# Interface substitutions in a minibinder against a VRR-NUC domain-containing protein

The starting design is an 80-residue minibinder that lays two helices against a VRR-NUC domain-containing protein from Campylobacterales. All structures and binding changes described here are computational predictions, untested by experiment.

Target sequence: MSEQQIQKKIIDYLNRIGAYSVKTVATNRAGTPDILACLNGKFIAIEVKRPGGRVTPLQEHHINEIKKAGGIAFVAHSVDEVKQNLEELI

Starting binder sequence: SPTLADVFLAFTRFLARASAKGKLTPEQMRQGLRLLHVNLEAGNGEQMRKAFKAFRRIVFGDDADDDDDDELEDLDEDLS

Backbone model:
């Protein structure tokens, strides 16, 4: 399953649980998370990878900085991982 | 001058922090995400910086320019 197919499944899930989400376009190696969302007053950022895929140092930096600020940020290889990371929120 | 990535990170950190502090209405959060999306697609760091500053003023108003958000202040200083 491609990274883009996984992204679509995640966006569909987020829509089903009532989140507002946008898909980013990474054009300049900005390290931006692939999906930004909000749900129940929480900011959520998701970096999507194929199984076994690795985040870049810049992507990891963005994830860590968002978490330090009090947001929810994580790497996901599947919808199930998104569900696990958002379990407390839903 | 700041890169697109630097401004994007500052804007996303602001959204996360303001949300955690309960400073954003649901509509303001959606507006912030939309601004990130539109300006990231444009690929224009200066335009994103301007959108971020305008958004910050909407959330905090003119009277809140002395809030304790040090990373926003640092970015503004670098961009000045």
């Amino acid at each position: 399953m491609s990274e883009q197919q996984i992204q679509k499944k995640i966006i569909d899930y987020l829509n089903r649980i009532g989140a507002y989400s946008v898909k980013t376009v990474a054009t300049n190696r900005a390290g931006t998370p692939d999906i930004l969302a909000c749900l129940n007053g929480k900011f959520i950022a998701i970096e999507v990878k194929r199984p076994g895929g690795r985040v870049t140092p810049l992507q990891e930096h963005h994830i860590n900085e968002i978490k330090k600020a009090g947001g929810i940020a994580f790497v996901a290889h599947s919808v199930d991982e998104v569900k696990q990371n958002l379990e407390e929120l839903i | 001058s700041p890169t697109l990535a630097d401004v994007f990170l500052a804007f996303t950190r602001f959204l996360a922090r303001a949300s955690a502090k309960g400073k954003l209405t649901p509509e303001q959060m959606r507006q912030g995400l939309r601004l990130l999306h539109v300006n990231l697609e444009a690929g224009n760091g200066e335009q994103m910086r301007k959108a971020f500053k305008a958004f910050r003023r909407i959330v905090f108003g003119d009277d809140a320019d002395d809030d304790d958000d040090d990373e926003l202040e640092d970015l503004d200083e670098d961009l000045s």

On binder helix 1, Phe8 sits among target Thr32, Pro33, Leu36 and His62, and Arg13 forms a salt bridge with target Glu65. Binder Thr12, Leu15 and Ala16 gather around target Phe43. Helix 2 lies on the target's strands, where binder Met29 and Leu33 meet Cys38 and Phe43, and binder Arg30 rests on Tyr20.

Each trial modifies the best design so far, called the parent, and is compared with it.

## The interface rim and the target's strands

Trial 1 introduces Arg17Phe and Arg34Tyr, and the predicted verdict is destabilizing for binding. Before and after, binder position 17 only grazes target Ala69 and position 34 only grazes target Tyr20, so the rings add no real packing. Elsewhere, binder Phe8 loses target Pro33, Leu9 loses target Glu65, and His37 loses its hydrogen bond to the target Lys23 backbone. These losses may account for the decline, and the parent stays.

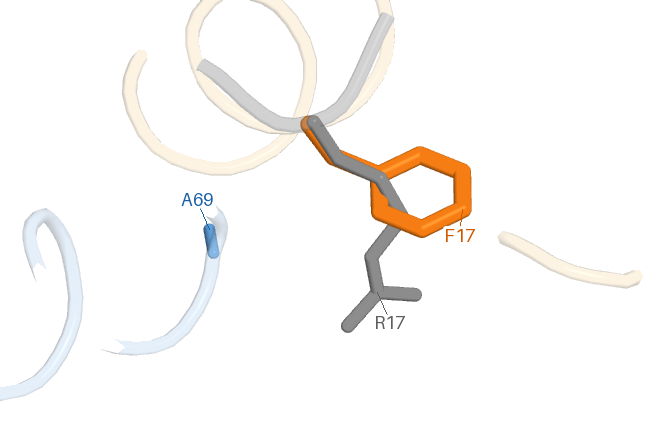
Arg17Phe beside target Ala69, with the old side chain in gray, the new one in orange and the target in blue. The close-ups each come from a single predicted structure, whose polar contacts are dashed; only those that persist from model to model count as bonds in the text.

Trial 2 pairs Leu33Val with Glu71Asp and, versus the parent, is predicted to bind better. The shorter, β-branched valine keeps target Tyr20, Leu36, Cys38 and Phe43, while exchanging Ala37 for Val22. Binder Thr12, Arg30 and Leu36 gain contacts with target Ile66, Cys38 and Phe43, respectively, although binder Ala16 leaves Phe43. A smaller nonpolar residue may let the helices settle closer. Binder loop position 71 has no lasting contact in either form, but its effect cannot be separated. Both substitutions carry forward.

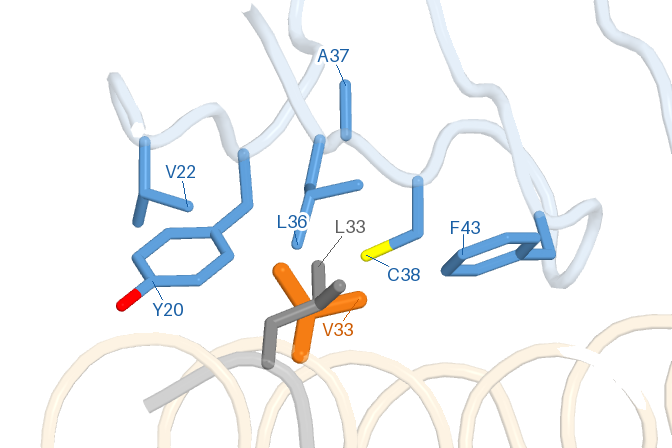
Leu33Val among target Tyr20, Val22, Leu36, Ala37, Cys38 and Phe43.

In trial 3, the Arg30Trp variant is expected to bind far less strongly. Binder Arg30 lies against target Tyr20 and Cys38, whereas tryptophan reaches only Tyr20. A long, flexible side chain may follow this surface better than a rigid indole. Arg30 is retained.

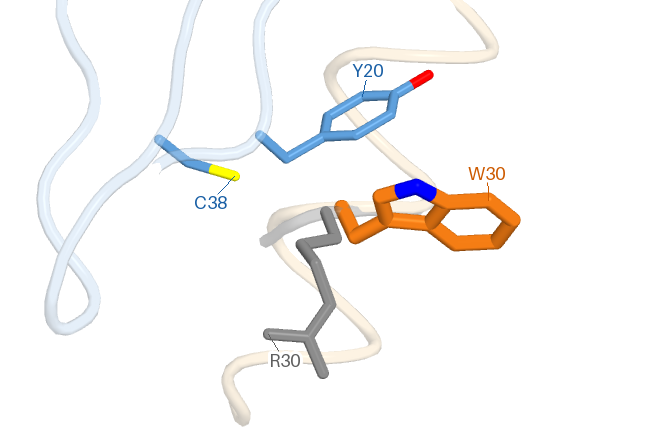
Arg30Trp with target Tyr20 and Cys38.

## Both helices around target Phe43

Trial 4 combines Phe8Met, Thr12Ser and Met29Asp, which amount to a large predicted setback. In the parent, Phe8 covers the patch around target Pro33, Thr12 touches target Phe43 and Ile66, and Met29 touches target Cys38, Gly41 and Phe43. The variant cannot be placed reliably, so its contacts are unknown. Removing a ring and putting a charge on a nonpolar surface are both plausible causes. None of the three is kept.

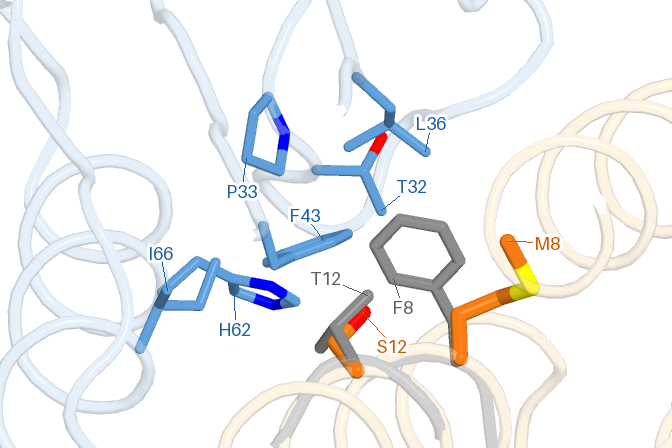
Phe8Met and Thr12Ser, overlaid on the parent's pose, with target Thr32, Pro33, Leu36, Phe43, His62 and Ile66.

Trial 5 makes Leu15Trp, Ala16Thr and Ser19Val, and modelled binding moves sharply downward. The parent's Leu15 rests on target Phe43 and its Ala16 on target Ala69, while its Ser19 touches target Lys42 and hydrogen-bonds to the backbone of Gly41 and Phe43. No dependable binding arrangement emerges for the variant. All three side chains grow and the serine hydroxyl disappears, suggesting crowding, lost hydrogen bonds or both. The parent stands.

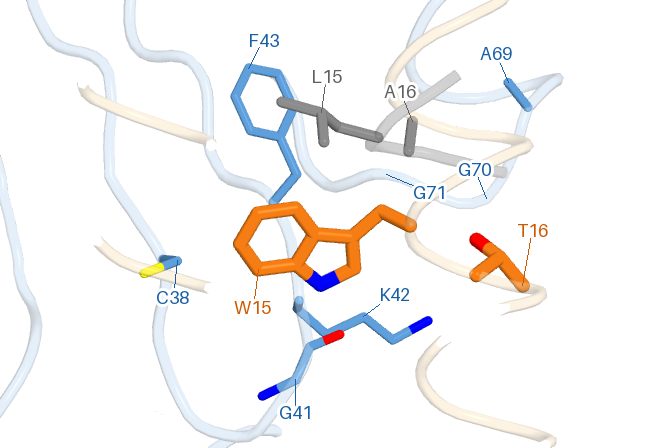
Leu15Trp and Ala16Thr near target Gly41, Lys42, Phe43 and Ala69.

Trial 6 introduces Arg30Gln and Val33Thr, and the computed consequence for complex formation is a large loss. Glutamine keeps target Tyr20 but gives up Cys38. Threonine keeps target Tyr20 and Leu36 but gives up Val22, Cys38 and Phe43. Because threonine resembles valine in shape, its hydroxyl may be what suits this nonpolar patch poorly, though glutamine could share the blame. Both are discarded.

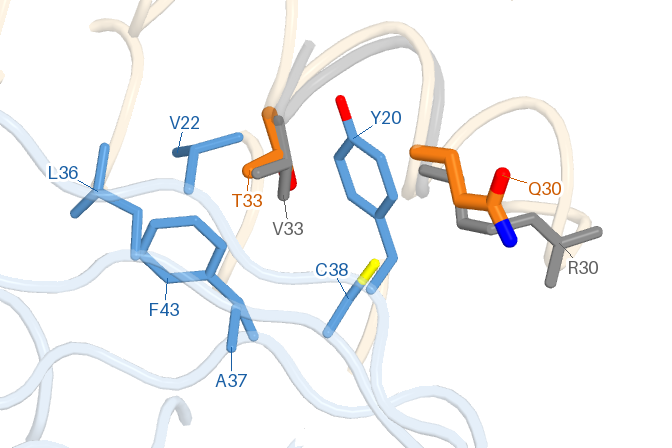
Val33Thr and Arg30Gln against target Tyr20, Val22, Leu36, Cys38 and Phe43.

In trial 7, Thr12Tyr is predicted to destabilize binding. Tyrosine retains target Phe43 and Ile66 and extends to Pro33 and His62, the very residues that binder Phe8 now loses. The ring appears to compete with its neighbour, showing how extra contacts at one position can cost contacts at another. The parent is unchanged.

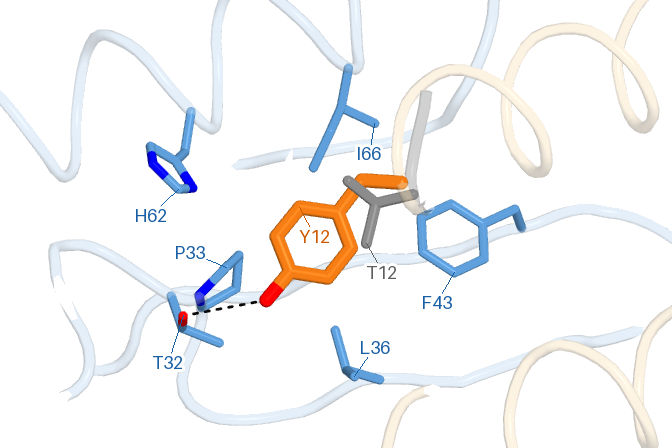
Thr12Tyr with target Pro33, Phe43, His62 and Ile66.

Trial 8 carries Ala5Asn and Ala16Glu and, versus the parent, is predicted to bind far worse. Binder position 5 goes from brushing target Ala30 to resting on His62. Position 16, previously against target Ala69 alone, adds Phe43, Gly70 and Gly71, with a hydrogen bond to the Phe43 backbone. However, binder Thr12 loses target Ile66, Ala20 loses target Gly70, and Arg13 shifts its packing from target Glu65 to Ala69. Burying a carboxylate may cost more than it returns, but neither substitution is isolated, and neither is kept.

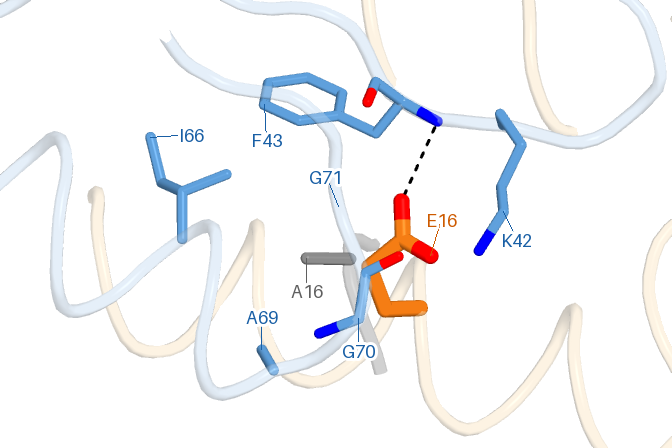
Ala16Glu among target Phe43, Ile66, Ala69, Gly70 and Gly71.

## Along the helices and into the loops

In trial 9, the variant with Pro26Arg and His37Lys is expected to bind about as strongly as the parent. Binder position 26 loses a faint contact with target Gly41. Lys37 keeps histidine's contact with target Val22 and adds a hydrogen bond to the target Lys23 backbone, while binder Arg30 loses target Cys38. Gains and losses may cancel, and the parent remains.

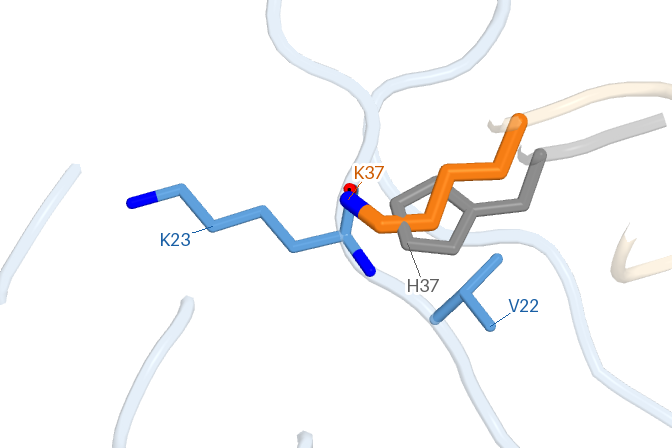
His37Lys beside target Val22 and Lys23.

Trial 10, Ala5Leu, amounts to a predicted improvement. Alanine scarcely reaches target Ala30, whereas leucine packs against target Arg29 and His62. The longer nonpolar side chain probably fills unused space at the start of helix 1. Leu5 joins the parent.

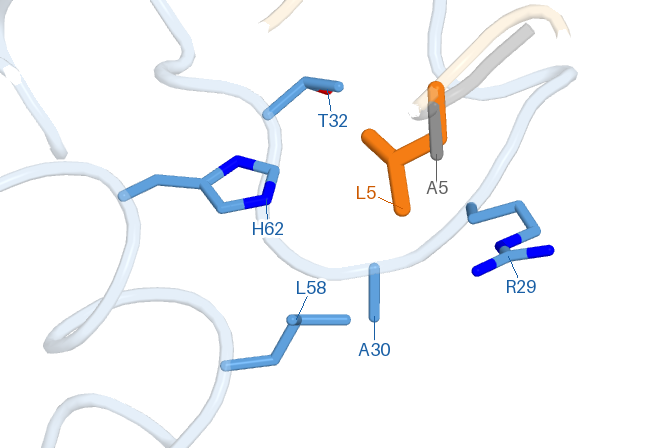
Ala5Leu with target Arg29, Ala30, Thr32, Leu58 and His62.

After Asp69Glu in trial 11, modelled binding moves neither up nor down appreciably. This binder loop position keeps its charge and has no persistent target contact either way, consistent with the result. The substitution is not adopted.

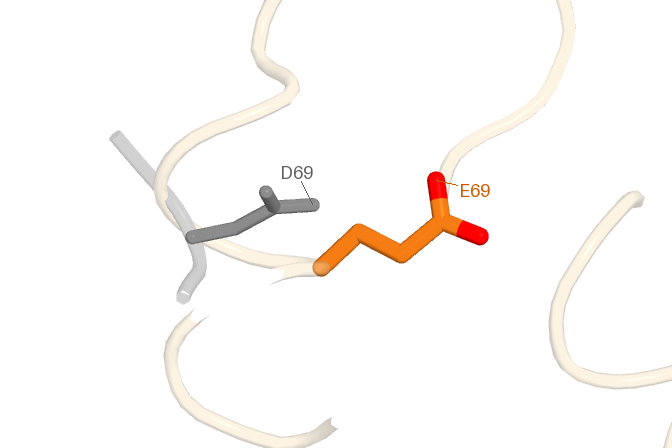
Asp69Glu, with the parent overlaid on the new pose and no target residue near enough to draw.

Trial 12 pairs Met29Tyr with Gly43Ala, and the computed effect on complex formation is a large loss. In the parent, Met29 lies against target Cys38, Gly41 and Phe43, while binder Gly43 sits in a loop without lasting target contact. The variant has no trustworthy placement. Tyrosine may fit poorly, or alanine may restrict the loop, and this trial cannot distinguish the two. Both are dropped.

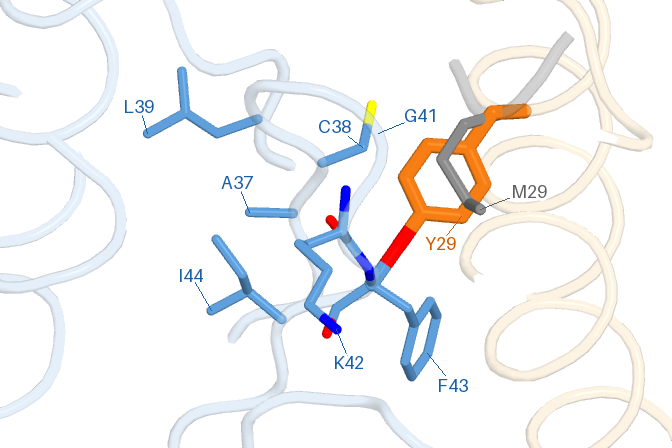
Met29Tyr near target Cys38, Leu39, Gly41 and Phe43.

For Asn44Thr in trial 13, the predicted verdict is roughly neutral. Neither side chain engages the target steadily from this binder loop, and Asn44 stays.

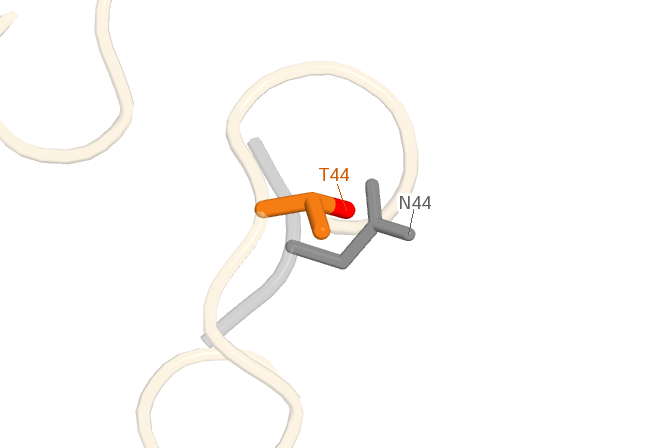
Asn44Thr, with no target residue close enough to show.

## The surface from target Cys38 to His62

Trial 14 makes Met29Tyr alone and, versus the parent, is predicted to bind far worse. Methionine's packing against target Cys38, Gly41 and Phe43 again gives way to an uncertain placement. Tyrosine is thus sufficient for a loss like that in trial 12, perhaps because its rigid, hydroxyl-bearing ring cannot fit where flexible methionine does. Met29 is retained.

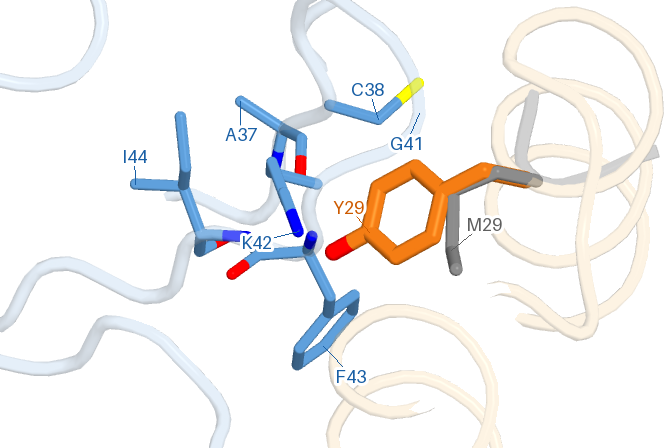
Met29Tyr, overlaid on the parent's pose, with target Cys38, Gly41, Lys42 and Phe43.

In trial 15, the variant with Leu5Ser and Arg30Lys is expected to bind less strongly. Serine loses target Arg29 and only skims His62, and lysine keeps target Tyr20 but loses Cys38. Binder Ser19 also trades its contacts with target Lys42 and Phe43 for a hydrogen bond to the Gly41 backbone. Reduced packing at either substituted site could be responsible. The parent stands.

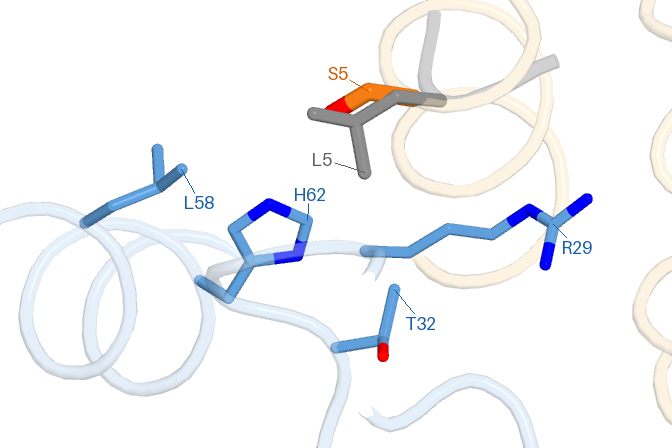
Leu5Ser with target Arg29, Thr32, Leu58 and His62.

Trial 16 combines Asp6Ala, Thr12Ala and Asp78Leu, in sum a predicted improvement. Ala12 preserves threonine's contacts with target Phe43 and Ile66, and binder positions 6 and 78 have no sustained contact before or after. Binder Arg13 and Arg17 gain packing against target Ala69, as does binder Glu41 against target Thr24. A smaller residue 12 may allow a closer approach, but removing two negative charges could also matter. All three carry forward.

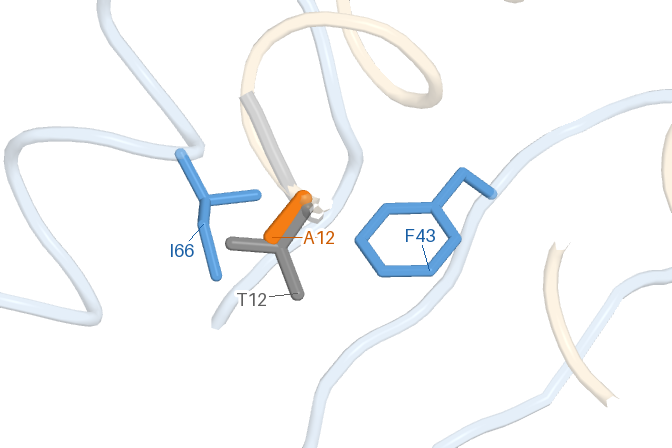
Thr12Ala beside target Phe43 and Ile66.

## The interface as a whole

The best design comes from trial 16 and is predicted to bind far better than the start, with a confidently modelled interface. It carries Ala5Leu, Asp6Ala, Thr12Ala, Leu33Val, Glu71Asp and Asp78Leu.

Final binder sequence: SPTLLAVFLAFARFLARASAKGKLTPEQMRQGVRLLHVNLEAGNGEQMRKAFKAFRRIVFGDDADDDDDDDLEDLDELLS

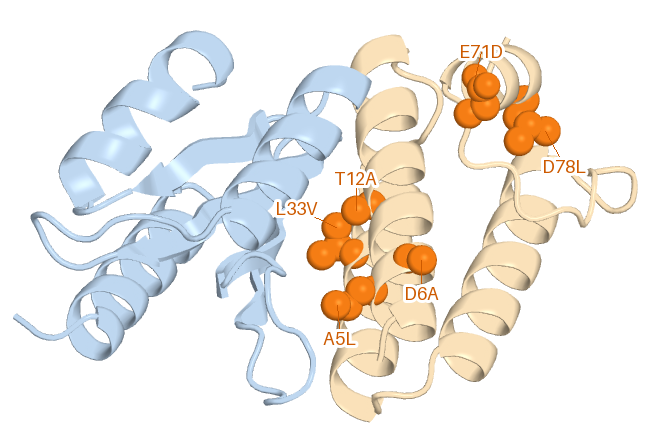
The final complex, with the target in pale blue, the binder in pale orange and side chains that differ from the start as orange spheres.

The predictions favor a closely fitted nonpolar core around target Phe43, built from binder Leu15, a small residue at 12, flexible Met29 and compact Val33. Beside it, they favor leucine at binder position 5, reaching target Arg29, and room for Phe8 against target Pro33. Binder Arg30 is worth keeping across target Tyr20 and Cys38, since every replacement tried loses Cys38. Polar contacts frame this core: binder Arg13 pairs with target Glu65, and binder Arg17, Ser19, His37 and Glu41 hydrogen-bond to the target backbone.

The predictions disfavor large aromatic residues at binder positions 12, 29 and 30. Less certainly, because the evidence comes from combined substitutions, they disfavor acidic residues at 16 or 29, a polar residue at 33, and added bulk across 15, 16 and 19. Conservative substitutions made alone in loops that do not touch the target offer no predicted gain.